# Substitutions in a nanobody designed against sulfoacetaldehyde reductase

The target was a bacterial sulfoacetaldehyde reductase (NADPH).

Target sequence: MNKPLVVITGASSGIGEAVARAMSQLGHPLLLLARRVERLEALDLPDALCRRVDVTDRDTLKLALEEAESRYGDTDCLINNAGLMQLGRADEQDPAEWDAMVDVNIKGVLNGIYAVARQMKARKGGTIINISSVAGIKGFPNHMAYCGTKFAVHGLSETLREELADDSVRVVTIAPGAVETELLSHTTSSEIKDGYEQWKDGMGGVITAEDIARCISFVYQQPQNVCIRELVVTATRQTA

Starting nanobody, numbered sequentially: EVQLVESGGGLVQAGGSLRLSCVASGIDVSDDAIAWYRQPPGNERDWVATIYNGQPSYADSVKGRFTVSRDNAKNTLYLQMNSLEPEDTATYYCWDIYDEIWGQGTLVTVSS

Modelled complex:
């Protein structure tokens, strides 16, 4: 293999799928991880290992990475993209949705970091890209737990970047605004869905998963000594 | 593919009881987050109860009357509904939080 391994969590749809296609087009071998492995296999990408992984299961995630690394070499880029956005009012939302978002959006990222950080530190190279959100830099109504988890992703990313800087390991935070994806399908309240859709329409549209994938590709393709620490990407008309 | 199938709905008099079942396939109920929702006629779906990591939680309107449980050997989630009231009349659905799958629903009608 001439290009190094790239690992993508939540790769079956949305930003993850778009990034998988972009990295494949660049010639990287891939490890693609999602709960619905059939959707990963349907992408039909060359040199791609597809595995059913719940990012909250640290051991299964680590084993999948070890399998891919035995086949394609050390992981050069980990994209922590798996995420869950379930909107609701704090006084009405199912607390299990809060727990699930904490487990996926925070612990899932930590489990990914755990799987790569020691080997990246030891070989003095690699890149960790954490997909956060504009909800990780300001709060929004109906986003209480979601915002909390994305603020946590910003915080852990900044600390990790500082700790790994002397080891020439890059840590990058990508903070998308509203993206045309299936992420809102997780929200069960039709009132909240309708309000969110009206907000998107008021902006005249949103950015695409491909727009984010191009940004991620640009970030990763920088020389190893160049770290774009944070990239906030929104539709031009999105004020927040 | 993940699939959820609800059963056990029907007509019951106020004060009565029903037990609903949600049979899962394509996932293991012990490893997932599955919830009960209900949709009263002409209204939005409302959260009822969830099991997550073995811990049940309930909406205030059903606490003390409804109990959620699971049988891992049958890959089934249950909702035991006691002391039913006419306001409990709704179509009841399973919802898989992680895979975002609804079941087809089972109708519960509570008469006076």
């Amino acid at each position: 293999m001439n290009k190094p391994l790239v690992v993508i969590t939540g790769a079956s749809s949305g930003i993850g799928e778009a990034v998988a296609r972009a990295m494949s087009q660049l010639g990287h071998p891939l490890l693609l991880l999602a709960r619905r492995v059939e959707r990963l296999e349907a992408l039909d990408l060359p040199d791609a290992l597809c595995r059913r992984v719940d990012v909250t299961d640290r051991d299964t995630l680590k084993l999948a990475l070890e399998e891919a690394e035995s086949r394609y070499g050390d992981t050069d880029c980990l994209i922590n993209n798996a995420g869950l956005m379930q909107l609701g009012r704090a006084d009405e939302q199912d607390p299990a949705e809060w727990d699930a978002m904490v487990d996926v959006n925070i612990k899932g990222v930590l489990n990914g970091i755990y799987a790569v950080a020691r080997q990246m530190k030891a070989r003095k190279g690699g890149t960790i890209i954490n997909i956060s959100s504009v909800a990780g830099i300001k709060g929004f109504p109906n986003h209480m737990a979601y915002c909390g988890t994305k603020f946590a992703v910003h915080g852990l990313s900044e600390t990790l970047r500082e700790e790994l800087a002397d080891d020439s390991v890059r840590v990058v935070t990508i903070a998308p605004g509203a993206v045309e994806t299936e992420l809102l399908s997780h929200t069960t309240s039709s009132e909240i869905k309708d309000g969110y859709e009206q907000w998107k329409d008021g902006m005249g549209g949103v950015i695409t998963a491909e727009d984010i994938a191009r940004c991620i590709s640009f970030v990763y393709q920088q020389p190893q000594n160049v770290c774009i620490r944070e990239l906030v990407v929104t539709a031009t008309r999105q004020t927040a | 593919e993940v699939q959820l199938v609800e059963s056990g709905g029907g007509l019951v008099q106020a004060g009565g009881s029903l037990r609903l079942s949600c049979v899962a396939s394509g996932i293991d109920v012990s490893d997932d987050a599955i919830a009960w929702y209900r949709q009263p006629p002409g209204n939005e779906r409302d959260w009822v109860a969830t099991i997550y990591n073995g811990q049940p939680s309930y909406a205030d309107s059903v606490k003390g009357r409804f109990t959620v449980s699971r049988d891992n050997a049958k890959n089934t989630l249950y909702l035991q509904m006691n002391s039913l009231e006419p306001e409990d009349t709704a179509t009841y659905y399973c919802w898989d939080i992680y895979d975002e799958i609804w079941g087809q629903g089972t109708l519960v009608t509570v008469s006076s």

None of these binders was made or assayed; all structures and binding effects are predictions.

1. S57Y replaced a CDR2 serine that only grazed target D94. The substitution was predicted to be beneficial and was kept. The tyrosine lay against target P95, A96 and D99 and hydrogen-bonded to the last of these. Its longer side chain probably helped by covering a helical surface beyond the reach of serine.

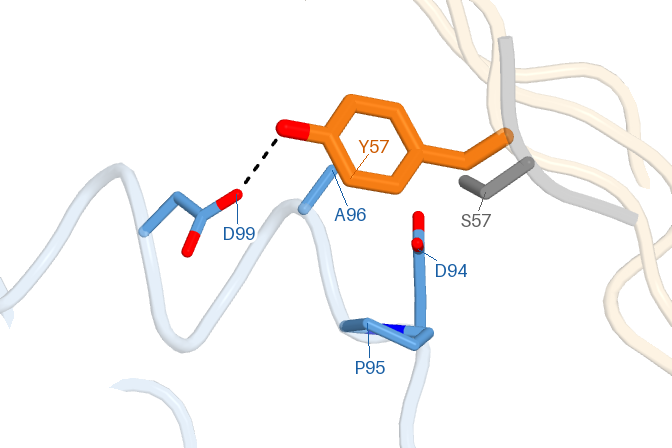
S57Y, with the old side chain in gray, the new one in orange, and target D94, P95, A96 and D99 in blue. These views use one predicted model apiece and draw its polar contacts as dashes; the discussion ignores those that don't recur across predictions.

2. T50M altered a CDR2 threonine that hydrogen-bonded to target D94 and touched target A96. It was expected to hurt greatly and was discarded. The complex could not be modelled reliably. Methionine lacks the hydroxyl and may have been too long for this site.

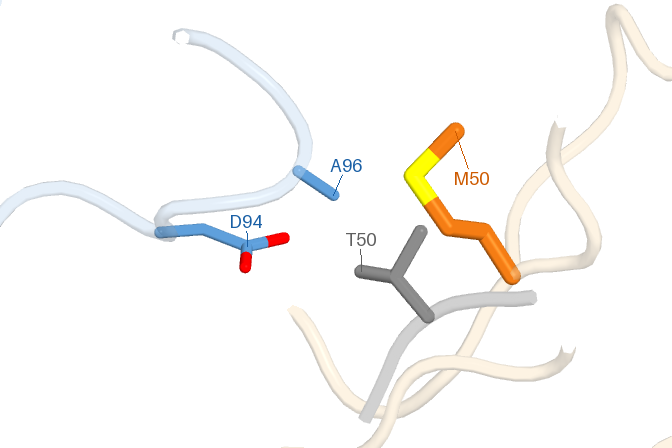
T50M beside target D94 and A96.

3. Y52A removed a CDR2 ring that rested on target D99, A100 and D103 and hydrogen-bonded to D103. Predicted to be strongly deleterious, the variant was dropped. No dependable binding mode emerged, plausibly because alanine could neither cover the helix nor reach the carboxylate.

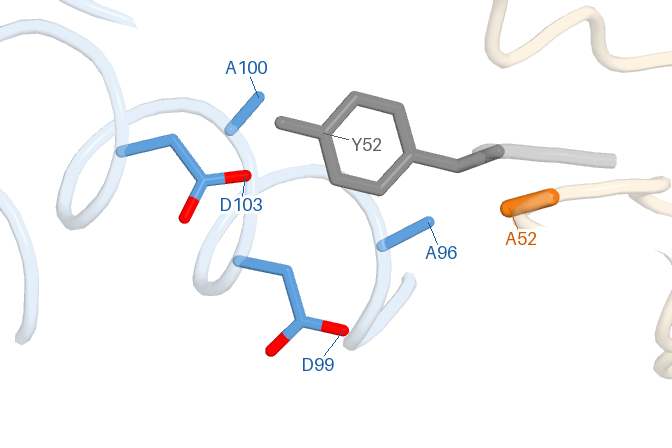
Y52A with target A96, D99, A100 and D103.

4. D99E lengthened the binder's CDR3 aspartate, which formed a salt bridge with target R36. This was expected to help greatly, and it joined S57Y in the best design so far. Glutamate kept the bridge and also packed against R36, while binder I97 gained contact with target E97 and binder E100 hydrogen-bonded to target Q86. A backbone hydrogen bond from binder I97 to target H186 was lost. The extra methylene may have let CDR3 settle more favorably while preserving the charge pair.

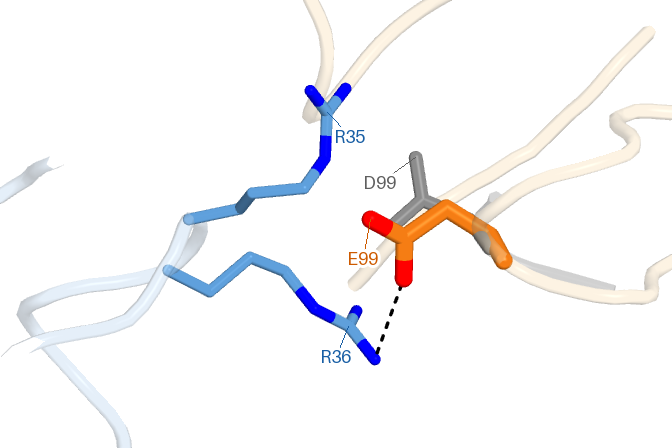
Binder D99E near target R35 and R36.

5. I97L+E99D changed the CDR3 isoleucine, which contacted target Q86 and E97 and made a backbone hydrogen bond to Q86, and shortened the glutamate paired with target R36. The combination was predicted to be deleterious and was not kept. Leucine additionally reached target L84 and A100, and aspartate still paired with R36, but binder positions 97 and 100 lost their hydrogen bonds to Q86. That loss may have outweighed the broader packing, although this variant did not separate the substitutions.

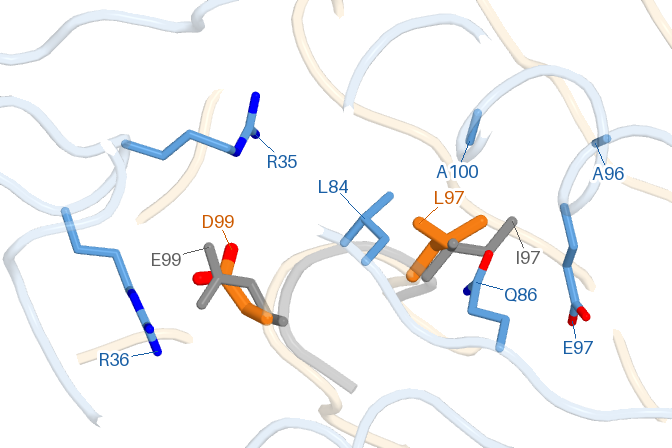
I97L+E99D among target R35, R36, L84, Q86, E97 and A100.

6. D32S+Y98F replaced the CDR1 aspartate salt-bridged to target R35 and the CDR3 tyrosine lying against target R35, L84 and V104. The pair was expected to hurt severely and was set aside. Serine scarcely reached R35, whereas phenylalanine contacted target R35, A100 and V104. Binder V2 lost contact with target R36, and binder I97 lost its backbone bond to target Q86. Removal of the salt bridge was a likely contributor.

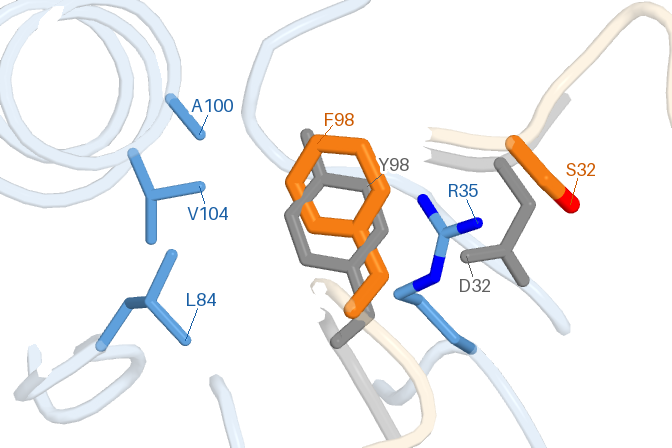
D32S+Y98F with target R35, L84, A100 and V104.

7. Y98F alone removed the hydroxyl from the ring touching target R35, L84 and V104. A deleterious effect was predicted, so tyrosine stayed. Phenylalanine retained those contacts and added target A100, while binder V2 parted from target R36; these changes did not clearly explain the result. The penalty was smaller than in variant 6, suggesting that D32S had carried its own cost.

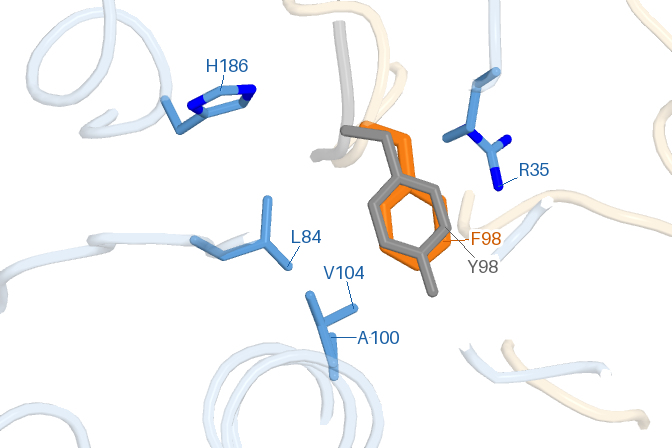
Y98F surrounded by target R35, L84, A100, V104 and H186.

8. E100R reversed the charge of a CDR3 glutamate that hydrogen-bonded to target Q86 and H186 and leaned on H186. It was predicted to be highly deleterious and was rejected. The binder could not be placed with confidence, leaving the cause uncertain. In this sequence background, arginine may have failed to replace the glutamate's polar contacts.

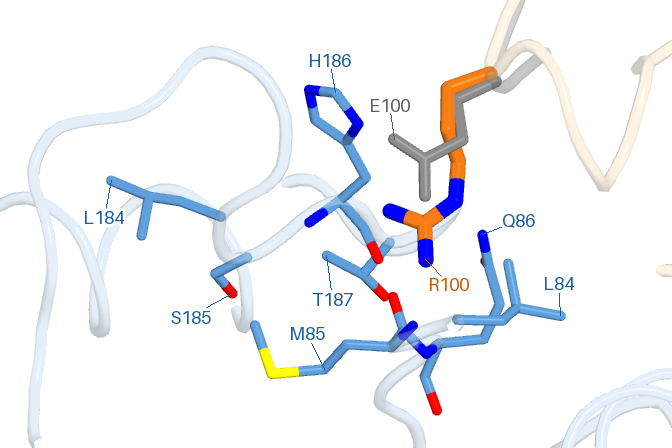
E100R laid onto the earlier design's pose, near target L84, Q86, S185 and H186.

9. I97L alone replaced the isoleucine that touched target Q86 and E97 and bonded to Q86 through its backbone. The substitution was expected to hurt and was not carried forward. As in variant 5, leucine added target L84 and A100 to its contacts while the hydrogen bonds to Q86 disappeared. Binder E99 gained a salt bridge with target R39, but binder Y98 lost contact with target V104. Leucine's different branching probably shifted the loop unfavorably.

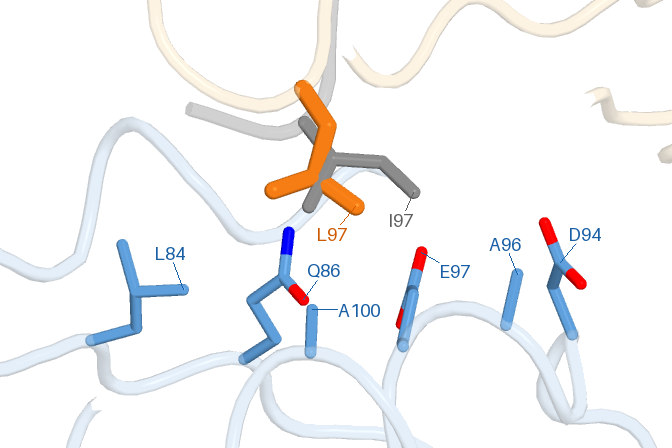
I97L with target L84, Q86, D94, A96, E97 and A100.

10. N53G+I97Y changed a CDR2 asparagine in marginal contact with target D103, together with the isoleucine beside target Q86 and E97. The predicted effect was strongly deleterious, and neither was retained. No reliable complex was obtained. Crowding by tyrosine or added flexibility from glycine could have been responsible.

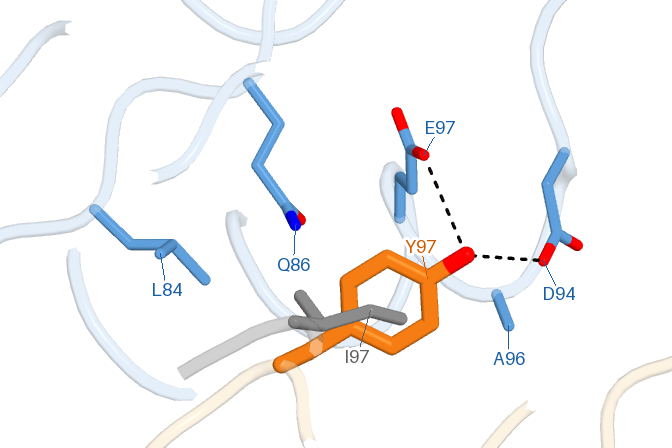
I97Y near target L84, Q86, D94, A96 and E97.

11. T50F+Y52A replaced the CDR2 threonine contacting target D94 and A96 and the tyrosine contacting target D99, A100 and D103. Expected to hurt greatly, this variant was discarded. Its placement on the target was uncertain, as in variants 2 and 3. A ring at binder position 50 apparently could not compensate for removing one at 52, and the hydroxyls that had bonded to target D94 and D103 were gone.

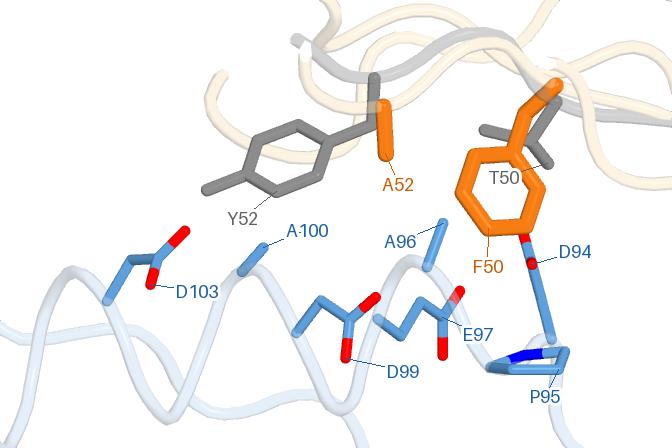
T50F+Y52A laid onto the earlier design's pose, beside target D94, A96, D99, A100 and D103.

12. N53K+E100R replaced the asparagine that grazed target D103 and the glutamate bonded to target Q86 and H186. Together they were predicted to be beneficial, and both joined S57Y and D99E in the best design so far. Lysine hydrogen-bonded to target T56. Arginine lay along target Q86, S185 and H186, bonding to the side chain and backbone of S185. Binder E99 gained a salt bridge with target R39, although binder I97 lost its backbone bond to Q86. Given variant 8, lysine appeared to make arginine acceptable, perhaps by anchoring CDR2. N53K was not examined alone, so whether arginine added any benefit remained unknown.

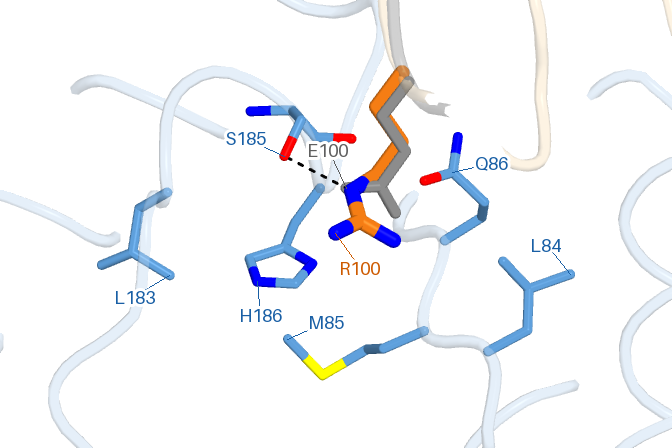
E100R with target L84, M85, Q86, L183, S185 and H186.

13. T50Y+R100Q altered the threonine at target D94 and A96 and the arginine at target Q86, S185 and H186. This variant was expected to hurt severely and was dropped. It yielded no trustworthy binding geometry. Excess bulk at binder position 50 would be consistent with variants 2 and 11, but replacing the arginine may also have mattered.

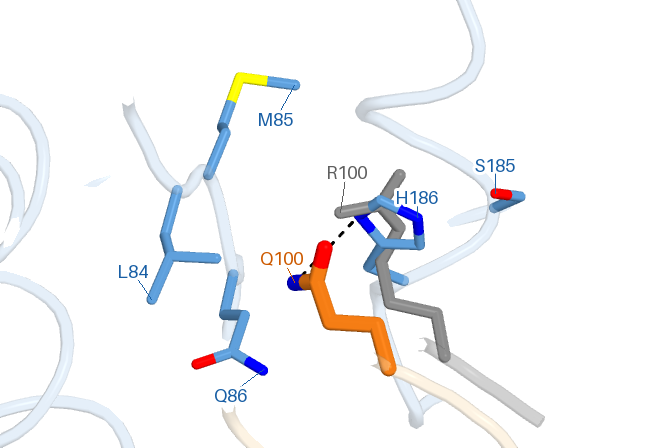
R100Q beside target L84, M85, Q86, S185 and H186.

14. Y98Q exchanged the CDR3 ring, then resting on target R35 and L84, for a flexible amide. It was predicted to be highly deleterious and was rejected. Glutamine kept contact only with R35. Binder D31 lost its backbone bond to R35, binder E99 lost its bridge to target R39, and binder R100 approached the like-charged target R36 and R39. The ring probably both covered the nonpolar L84 and helped position CDR3.

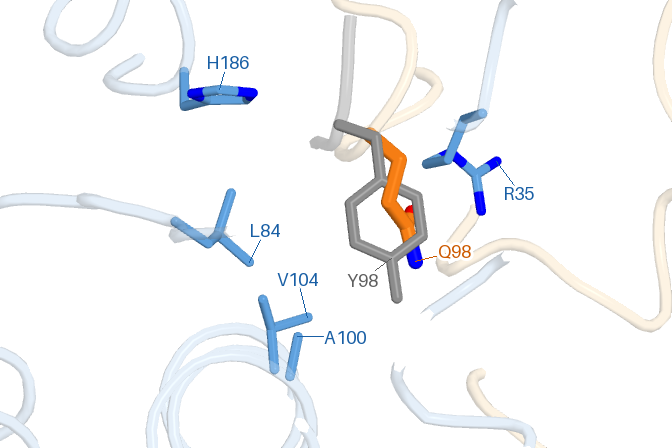
Y98Q among target R35, L84, A100, V104 and H186.

15. A33S added a hydroxyl to a CDR1 residue with no persistent target contact. It was expected to hurt greatly, so alanine was retained. Serine likewise made no stable contact, while binder W95, I97 and R100 gained interactions with target H186, Q86 and E182, respectively. These contacts did not explain the penalty; the polar group may have disturbed the nanobody's own packing.

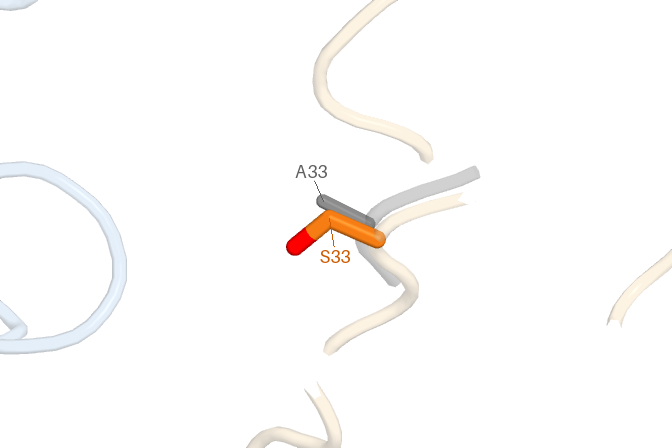
A33S, with no target residue close enough to be drawn.

The best design overall was variant 12, carrying N53K+S57Y+D99E+E100R. Its interface was modelled with confidence, and the combined substitutions were predicted to be strongly beneficial relative to the start.

Final nanobody: EVQLVESGGGLVQAGGSLRLSCVASGIDVSDDAIAWYRQPPGNERDWVATIYKGQPYYADSVKGRFTVSRDNAKNTLYLQMNSLEPEDTATYYCWDIYERIWGQGTLVTVSS

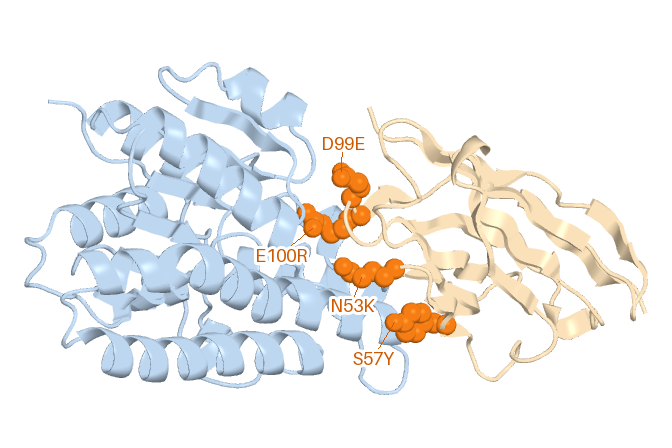
The final complex, with the target in pale blue, the binder in pale orange and the side chains of N53K+S57Y+D99E+E100R as orange spheres.

Along the acidic target stretch from D94 to D103, the predictions favored side chains that combine packing with hydrogen bonding: tyrosines at binder positions 52 and 57 and a compact threonine at 50. Opposite target R35, R36 and R39, they favored acidic residues, namely aspartate at binder position 32 and glutamate rather than aspartate at 99. In CDR3, isoleucine was preferred at 97 and tyrosine at 98. Arginine at 100, facing target S185 and H186, was favored only alongside lysine at 53. Framework residues completed the modelled interface but were never varied: binder W47 met target D94 and P95, binder Y37, W95 and W102 met target T188, and binder E44 met target S190.

The predictions argued against bulky residues at binder position 50, truncation of 52, leucine at 97, loss of the ring or hydroxyl at 98, serine at 33 and, probably, loss of the charge at 32. They also favored judging substitutions in context, since added contacts did not always help and a substitution that hurt alone could belong to a beneficial pair.